# Mutating a minibinder against ribonuclease VapC9

The target was ribonuclease VapC9: MAFNRIWGDKIHKTVILDSNAILMFFEFSIDWEKELSRLLGGYHLVVPTAVIQELRILATRNKGQKKAAAALKLIGKYDTISQEANTADEALMKIAEKTQGIVVTNDIELRDRLKNRGFPVIFLRGKKKLVLDE

The starting minibinder was: HSGEEEAREKKREILDDQKQAVKKQFFKNFIDKVDRTEAAAKKRGKPLSPAEEAALFDKQFDLYMAKVEAAKAYYARLAQ

All structures and binding effects described here were computed, not measured.

1. The first variant carried K72→H, in the binder's second helix. In simulations of the complex, it bound more favorably than the starting design. Lysine and histidine both only grazed the target's D31, so that contact does not explain the gain. Elsewhere, binder K24 settled against target F28, which may have helped. This became the best design so far.

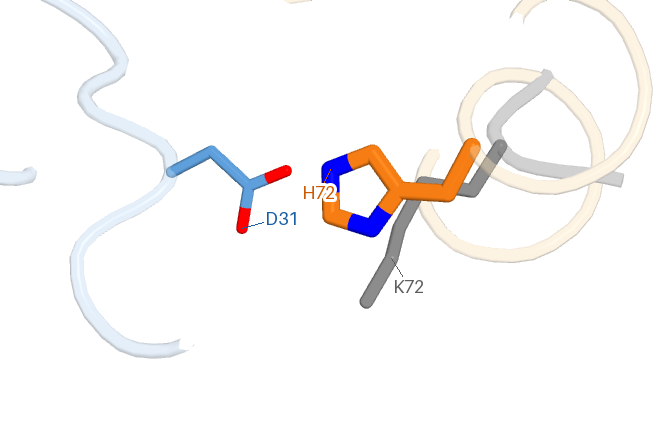
K72→H beside target D31, with the old side chain in gray, the new one in orange and the target in blue. Only one of the repeated predictions is pictured each time, with dashes for its possible hydrogen bonds; the text counts only contacts that most of the models share.

2. The next variant combined Q20→Y and E38→W in the first helix with Y64→F in the second. The binder's predicted hold on the target was far weaker. Q20 had hydrogen-bonded to the backbone of target F28 and K127, whereas tyrosine simply rested on F28. Tryptophan lay against target K66 but could not keep E38's salt bridge to it, and F64 made fuller contact with target F26. The salt bridges from binder D16 to target K34 and binder K19 to target D31 also vanished, as did K24's contact with F28. Trading polar bonds for aromatic packing probably hurt, though no single mutation can be blamed. None was kept.

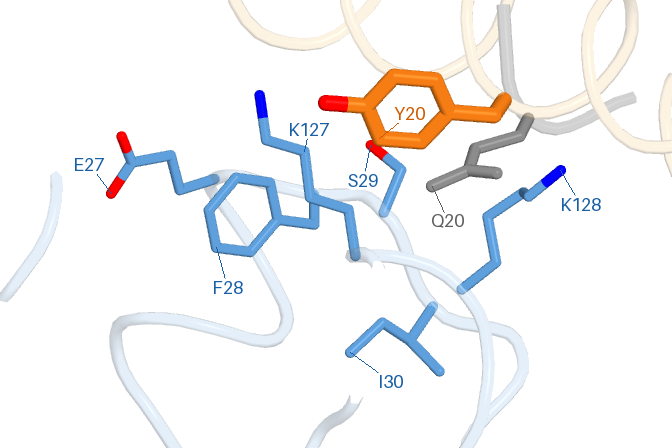
Q20→Y among target residues E27, F28, S29, I30, K127 and K128.

3. With Q20→D alone, predicted binding worsened. Aspartate formed a salt bridge with target K128 in place of glutamine's hydrogen bonds to the F28 and K127 backbone. Binder K19 also lost its bridge to target D31, and binder M65 came away from target L74. The new charge pair apparently did not make up for these combined losses, and Q20 stayed.

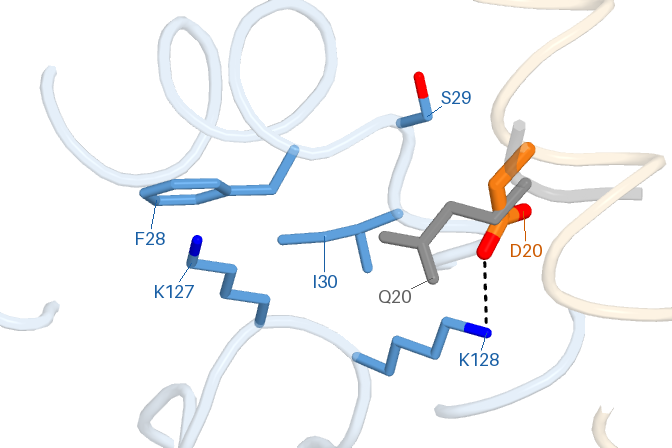
Q20→D with target F28, S29, I30, K127 and K128.

4. R12→E, early in the first helix, was flagged as a predicted affinity gain. Arginine had made no lasting contact with the target, while glutamate formed a salt bridge with K34, on a target helix. Offering that lysine a negative charge in place of a positive one is the likely reason for the improvement. E12 joined H72 in the best design so far.

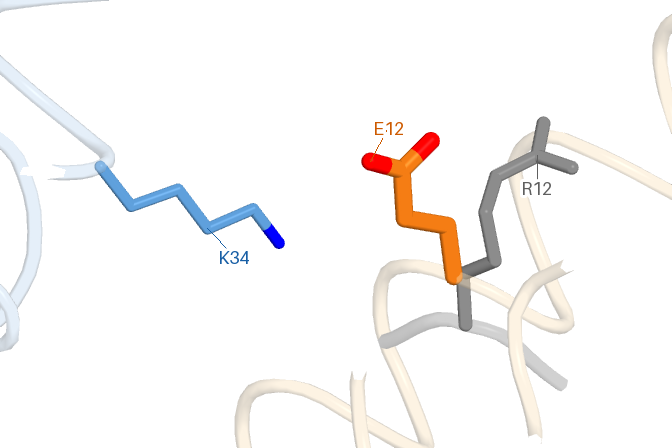
R12→E next to target K34.

5. The predicted affinity with F57→H, in the second helix, trailed far behind that of the best design so far. Phenylalanine had nestled against K66, A69, A70 and K73 on a target helix, where two alanines and the hydrocarbon stems of two lysines offer a greasy surface. With histidine, the binder could not be placed reliably on the target. The smaller, more polar ring probably suits that surface poorly, and F57 was retained.

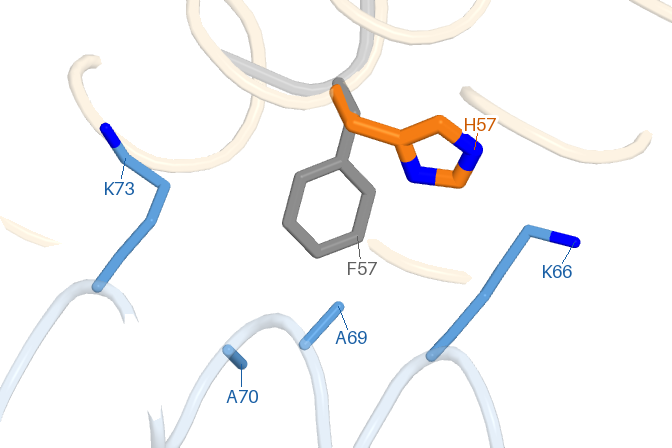
F57→H laid onto the earlier design's pose, with target K66, A69, A70 and K73.

6. In simulations, the F27→Y variant bound about as favorably as the best design so far. This first-helix phenylalanine had touched both F26 and K67 of the target, and tyrosine kept only the F26 contact. The shared aromatic ring may be what matters here, with the added hydroxyl bringing no evident benefit. The mutation was not carried forward.

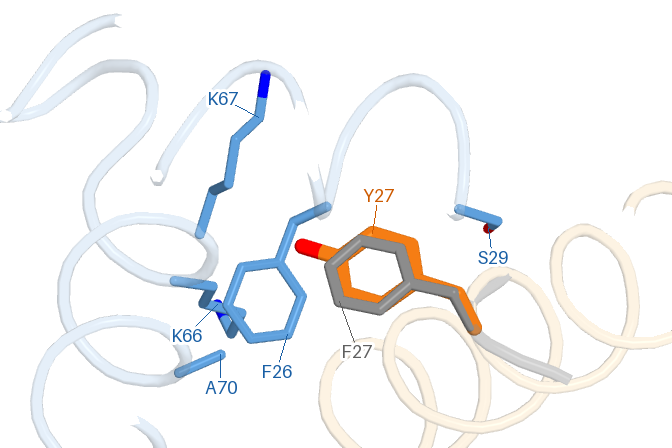
F27→Y with target F26, S29, K66, K67 and A70.

7. In the variant with K23→M, K24→E and V34→I, all in the first helix, the modelled hold on the target was weaker. K23 had leaned on target S29 and hydrogen-bonded to its backbone, but methionine only brushed it. K24 had lain against target F28 and S29, with a backbone hydrogen bond to S29, and glutamate hardly reached either. Binder Q20 also lost its packing against S29, while isoleucine met target K66 as valine had. A looser fit around the S29 loop plausibly outweighed any relief from binder K19 moving away from the like-charged target K34. The variant was dropped.

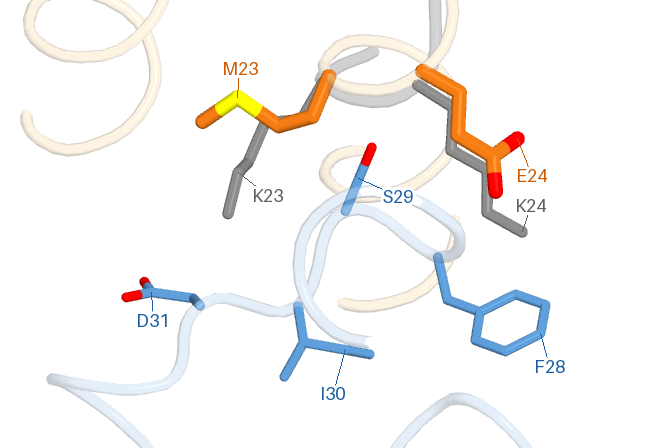
K24→E and K23→M beside target F28, S29, I30 and D31.

8. Predicted binding with Q20→N held roughly steady. Asparagine, one carbon shorter, lost the hydrogen bonds to the backbone of target F28 and K127 and only skimmed S29 and D31. Meanwhile, binder E13 gained a salt bridge with target K128, which may have compensated. Glutamine's hydrogen bonds therefore did not seem indispensable, but with no net gain, Q20 remained.

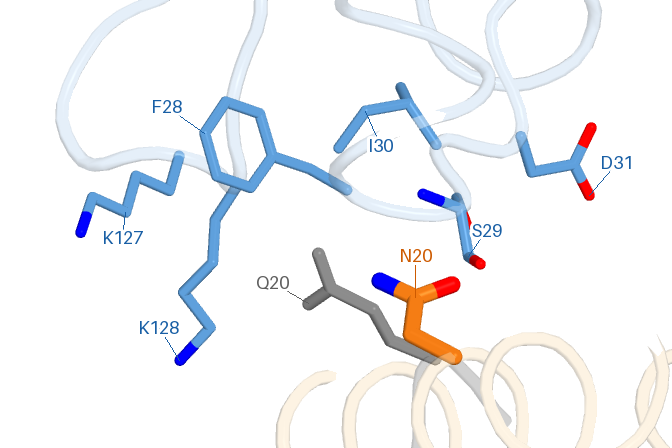
Q20→N among target F28, S29, I30, D31, K127 and K128.

9. E38→R was flagged as a large predicted loss of affinity. Glutamate, late in the first helix, had formed a salt bridge with target K66, and with arginine no dependable bound arrangement emerged. Reversing the charge probably turned attraction into repulsion, at a lysine that several other binder residues also rested on. E38 was kept.

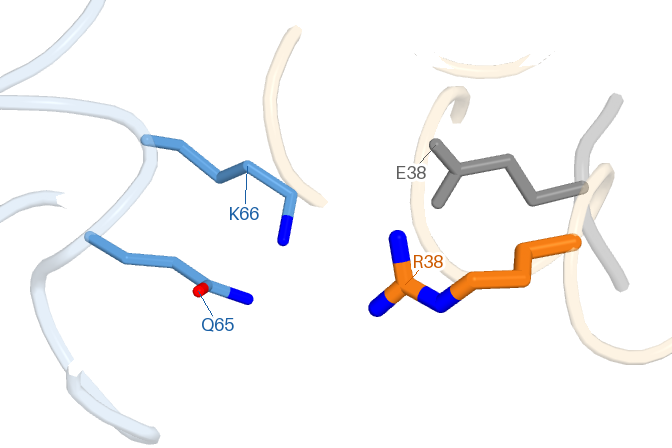
E38→R near target Q65 and K66.

10. The computed affinity conferred by E13→M, F57→W and F61→Y fell far short of the best design so far. E13, in the first helix, had only a glancing contact with target K128. In the second helix, F57 had covered target K66, A69, A70 and K73, and F61 had covered A70, K73 and L74. The variant's position on the target was too uncertain to assign new contacts. Larger rings may have crowded this patch, although none of these mutations was tested alone. All three were discarded.

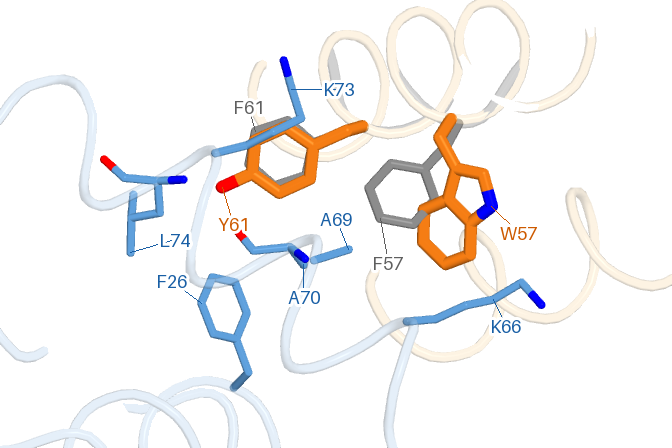
F57→W and F61→Y laid onto the earlier design's pose, with target F26, K66, A69, A70, K73 and L74.

11. A variant with F27→L, F57→Q and D62→G bound far less favorably in simulations than the best design so far. It removed the ring that met target F26 and K67 along with the ring that met K66, A69, A70 and K73, and it yielded no trustworthy complex. D62 had no consistent target partner, but glycine there could have destabilized the second helix. Lost aromatic packing is a plausible cause, though the effects cannot be separated. Nothing was carried forward.

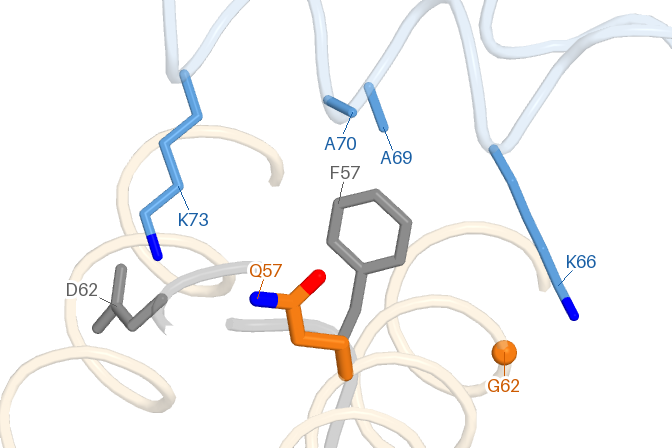
F57→Q and D62→G with target K66, A69, A70 and K73.

12. With K24→E on its own, the binder's predicted hold was weaker. Glutamate preserved the packing against target F28 and S29 and the backbone hydrogen bond to S29, and the only loss was binder Q20's contact with S29. The contacts thus explain little. One possibility is that a negative charge is unwelcome near a stretch of the target that includes E27 and D31, which would also fit variant 7. K24 stayed.

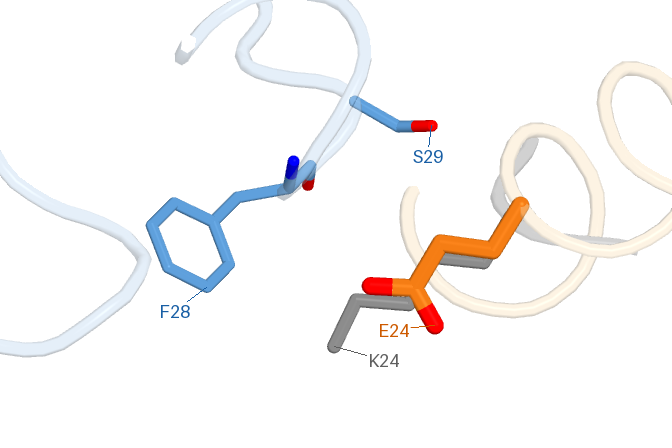
K24→E against target F28 and S29.

13. Modelled binding with D17→E, Q20→K and F27→Y, all in the first helix, worsened. D17's salt bridge with target K128 dwindled to a faint contact. Lysine at position 20 lost glutamine's hydrogen bonds and merely brushed target F28, S29, I30, K127 and K128. Tyrosine again kept target F26 but not K67, and binder K24 lost its backbone hydrogen bond to S29. Since F27→Y alone had been about neutral, suspicion falls on the other two mutations, which removed a charge pair and put a positive charge near two target lysines. The variant was set aside.

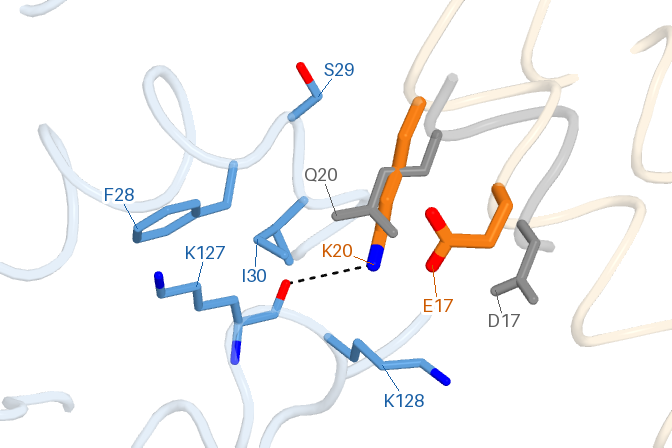
Q20→K and D17→E with target F28, S29, I30, K127 and K128.

14. K23→M and D35→N in the first helix, together with H72→K in the second, were flagged as a predicted gain in affinity. Methionine kept the packing against target S29 without lysine's hydrogen bond. Asparagine stayed against target K66, with a hydrogen bond replacing aspartate's salt bridge. Histidine had by now been resting on target D31, and the restored K72 kept that contact and added a salt bridge. That bridge may have helped, but K72 had not formed it in the starting design, so the credit belongs to the combination. This became the best design so far.

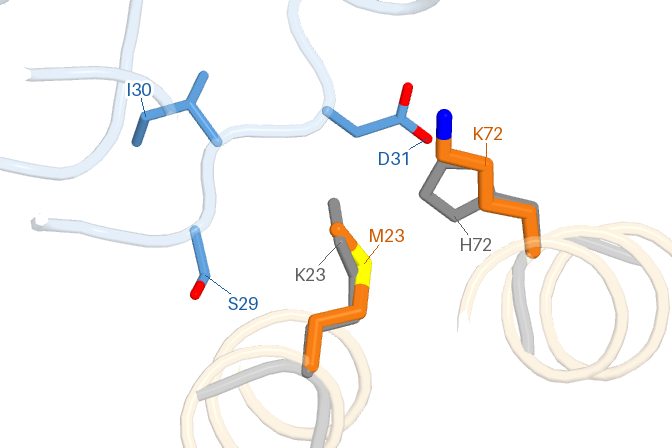
K23→M and H72→K beside target S29, I30 and D31.

15. The expected affinity with E13→D, A54→D and D58→S roughly equalled that of the best design so far. Position 13 went from having no regular partner to grazing target K129. In the second helix, position 54 made no stable contact before or after, and serine replaced D58's salt bridge to target K73 with a hydrogen bond. A neutral polar partner may be enough for K73. These mutations were not adopted.

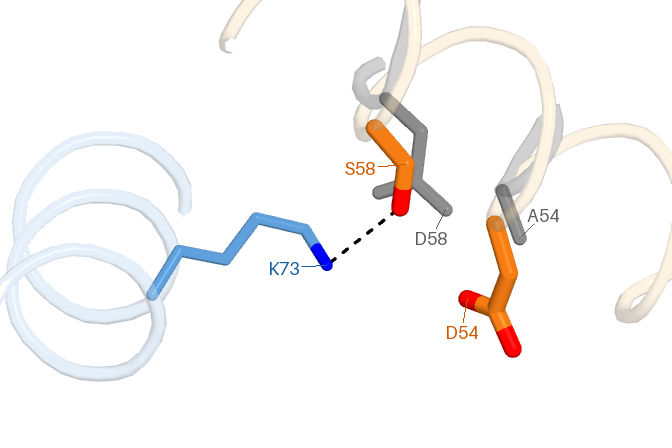
D58→S and A54→D with target K73.

16. In simulations, the variant with N35→H, E38→R and F57→Y bound far less favorably than the best design so far. All three replaced residues had engaged target K66: N35 through a hydrogen bond and packing, E38 through a salt bridge, and F57 through packing that extended to A69, A70 and K73. No reliable binding position was found for the variant. E38→R had caused a similar collapse alone and could account for this one, leaving the effects of the other two unknown. None was kept.

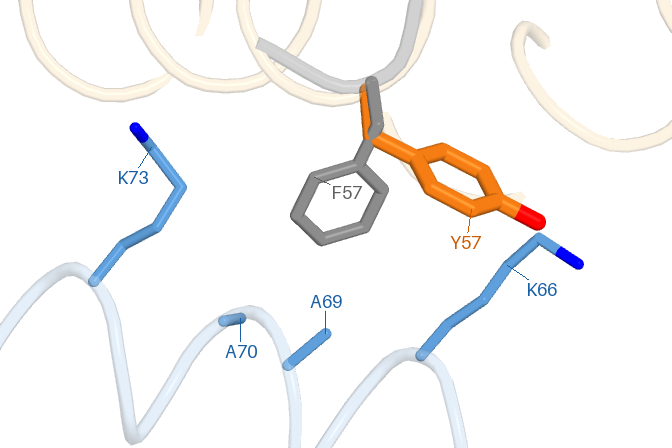
F57→Y laid onto the earlier design's pose, with target K66, A69, A70 and K73.

The best design overall was variant 14, which had a confidently modelled interface and was predicted to bind far better than the start. Because position 72 returned to lysine, its net mutations were R12→E, K23→M and D35→N.

Its sequence was: HSGEEEAREKKEEILDDQKQAVMKQFFKNFIDKVNRTEAAAKKRGKPLSPAEEAALFDKQFDLYMAKVEAAKAYYARLAQ

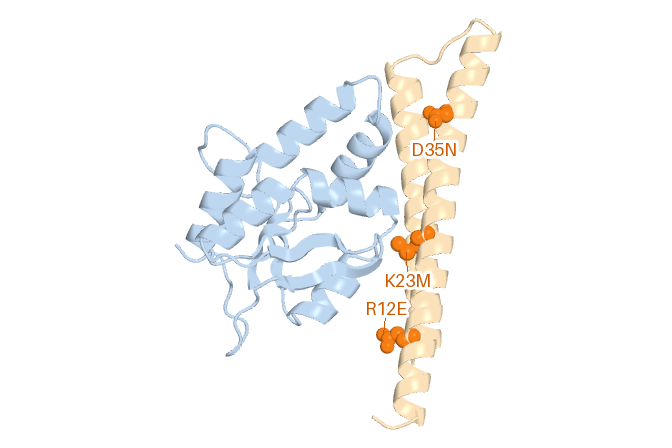
The whole final complex, with the target in pale blue, the binder in pale orange and the side chains that differ from the start as orange spheres.

Against VapC9, the predictions favor a nonpolar core flanked by partners for the target's many lysines. Binder F57 and F61 cover the target helix from K66 to L74, helped by I31, V34 and M65, while binder F27 meets target F26 and K67. Position 27 tolerated tyrosine, but phenylalanine looks the safest choice at 57. Every variant that replaced it fared far worse, although only histidine was tested alone.

Around that core, the predictions favor acidic side chains at binder positions 12 and 16 for target K34, at 17 for K128, and especially at 38 for K66. Neutral hydrogen-bonding residues were accommodated at 35 and 58, each alongside other mutations. Along the target's F28 to D31 stretch, the favored arrangement has binder K19 and K72 pairing with D31, M23 and K24 lying against S29, and a neutral amide at position 20. The changes to avoid are a positive charge at 38, a negative charge at 20 or 24, and the loss of phenylalanine at 57.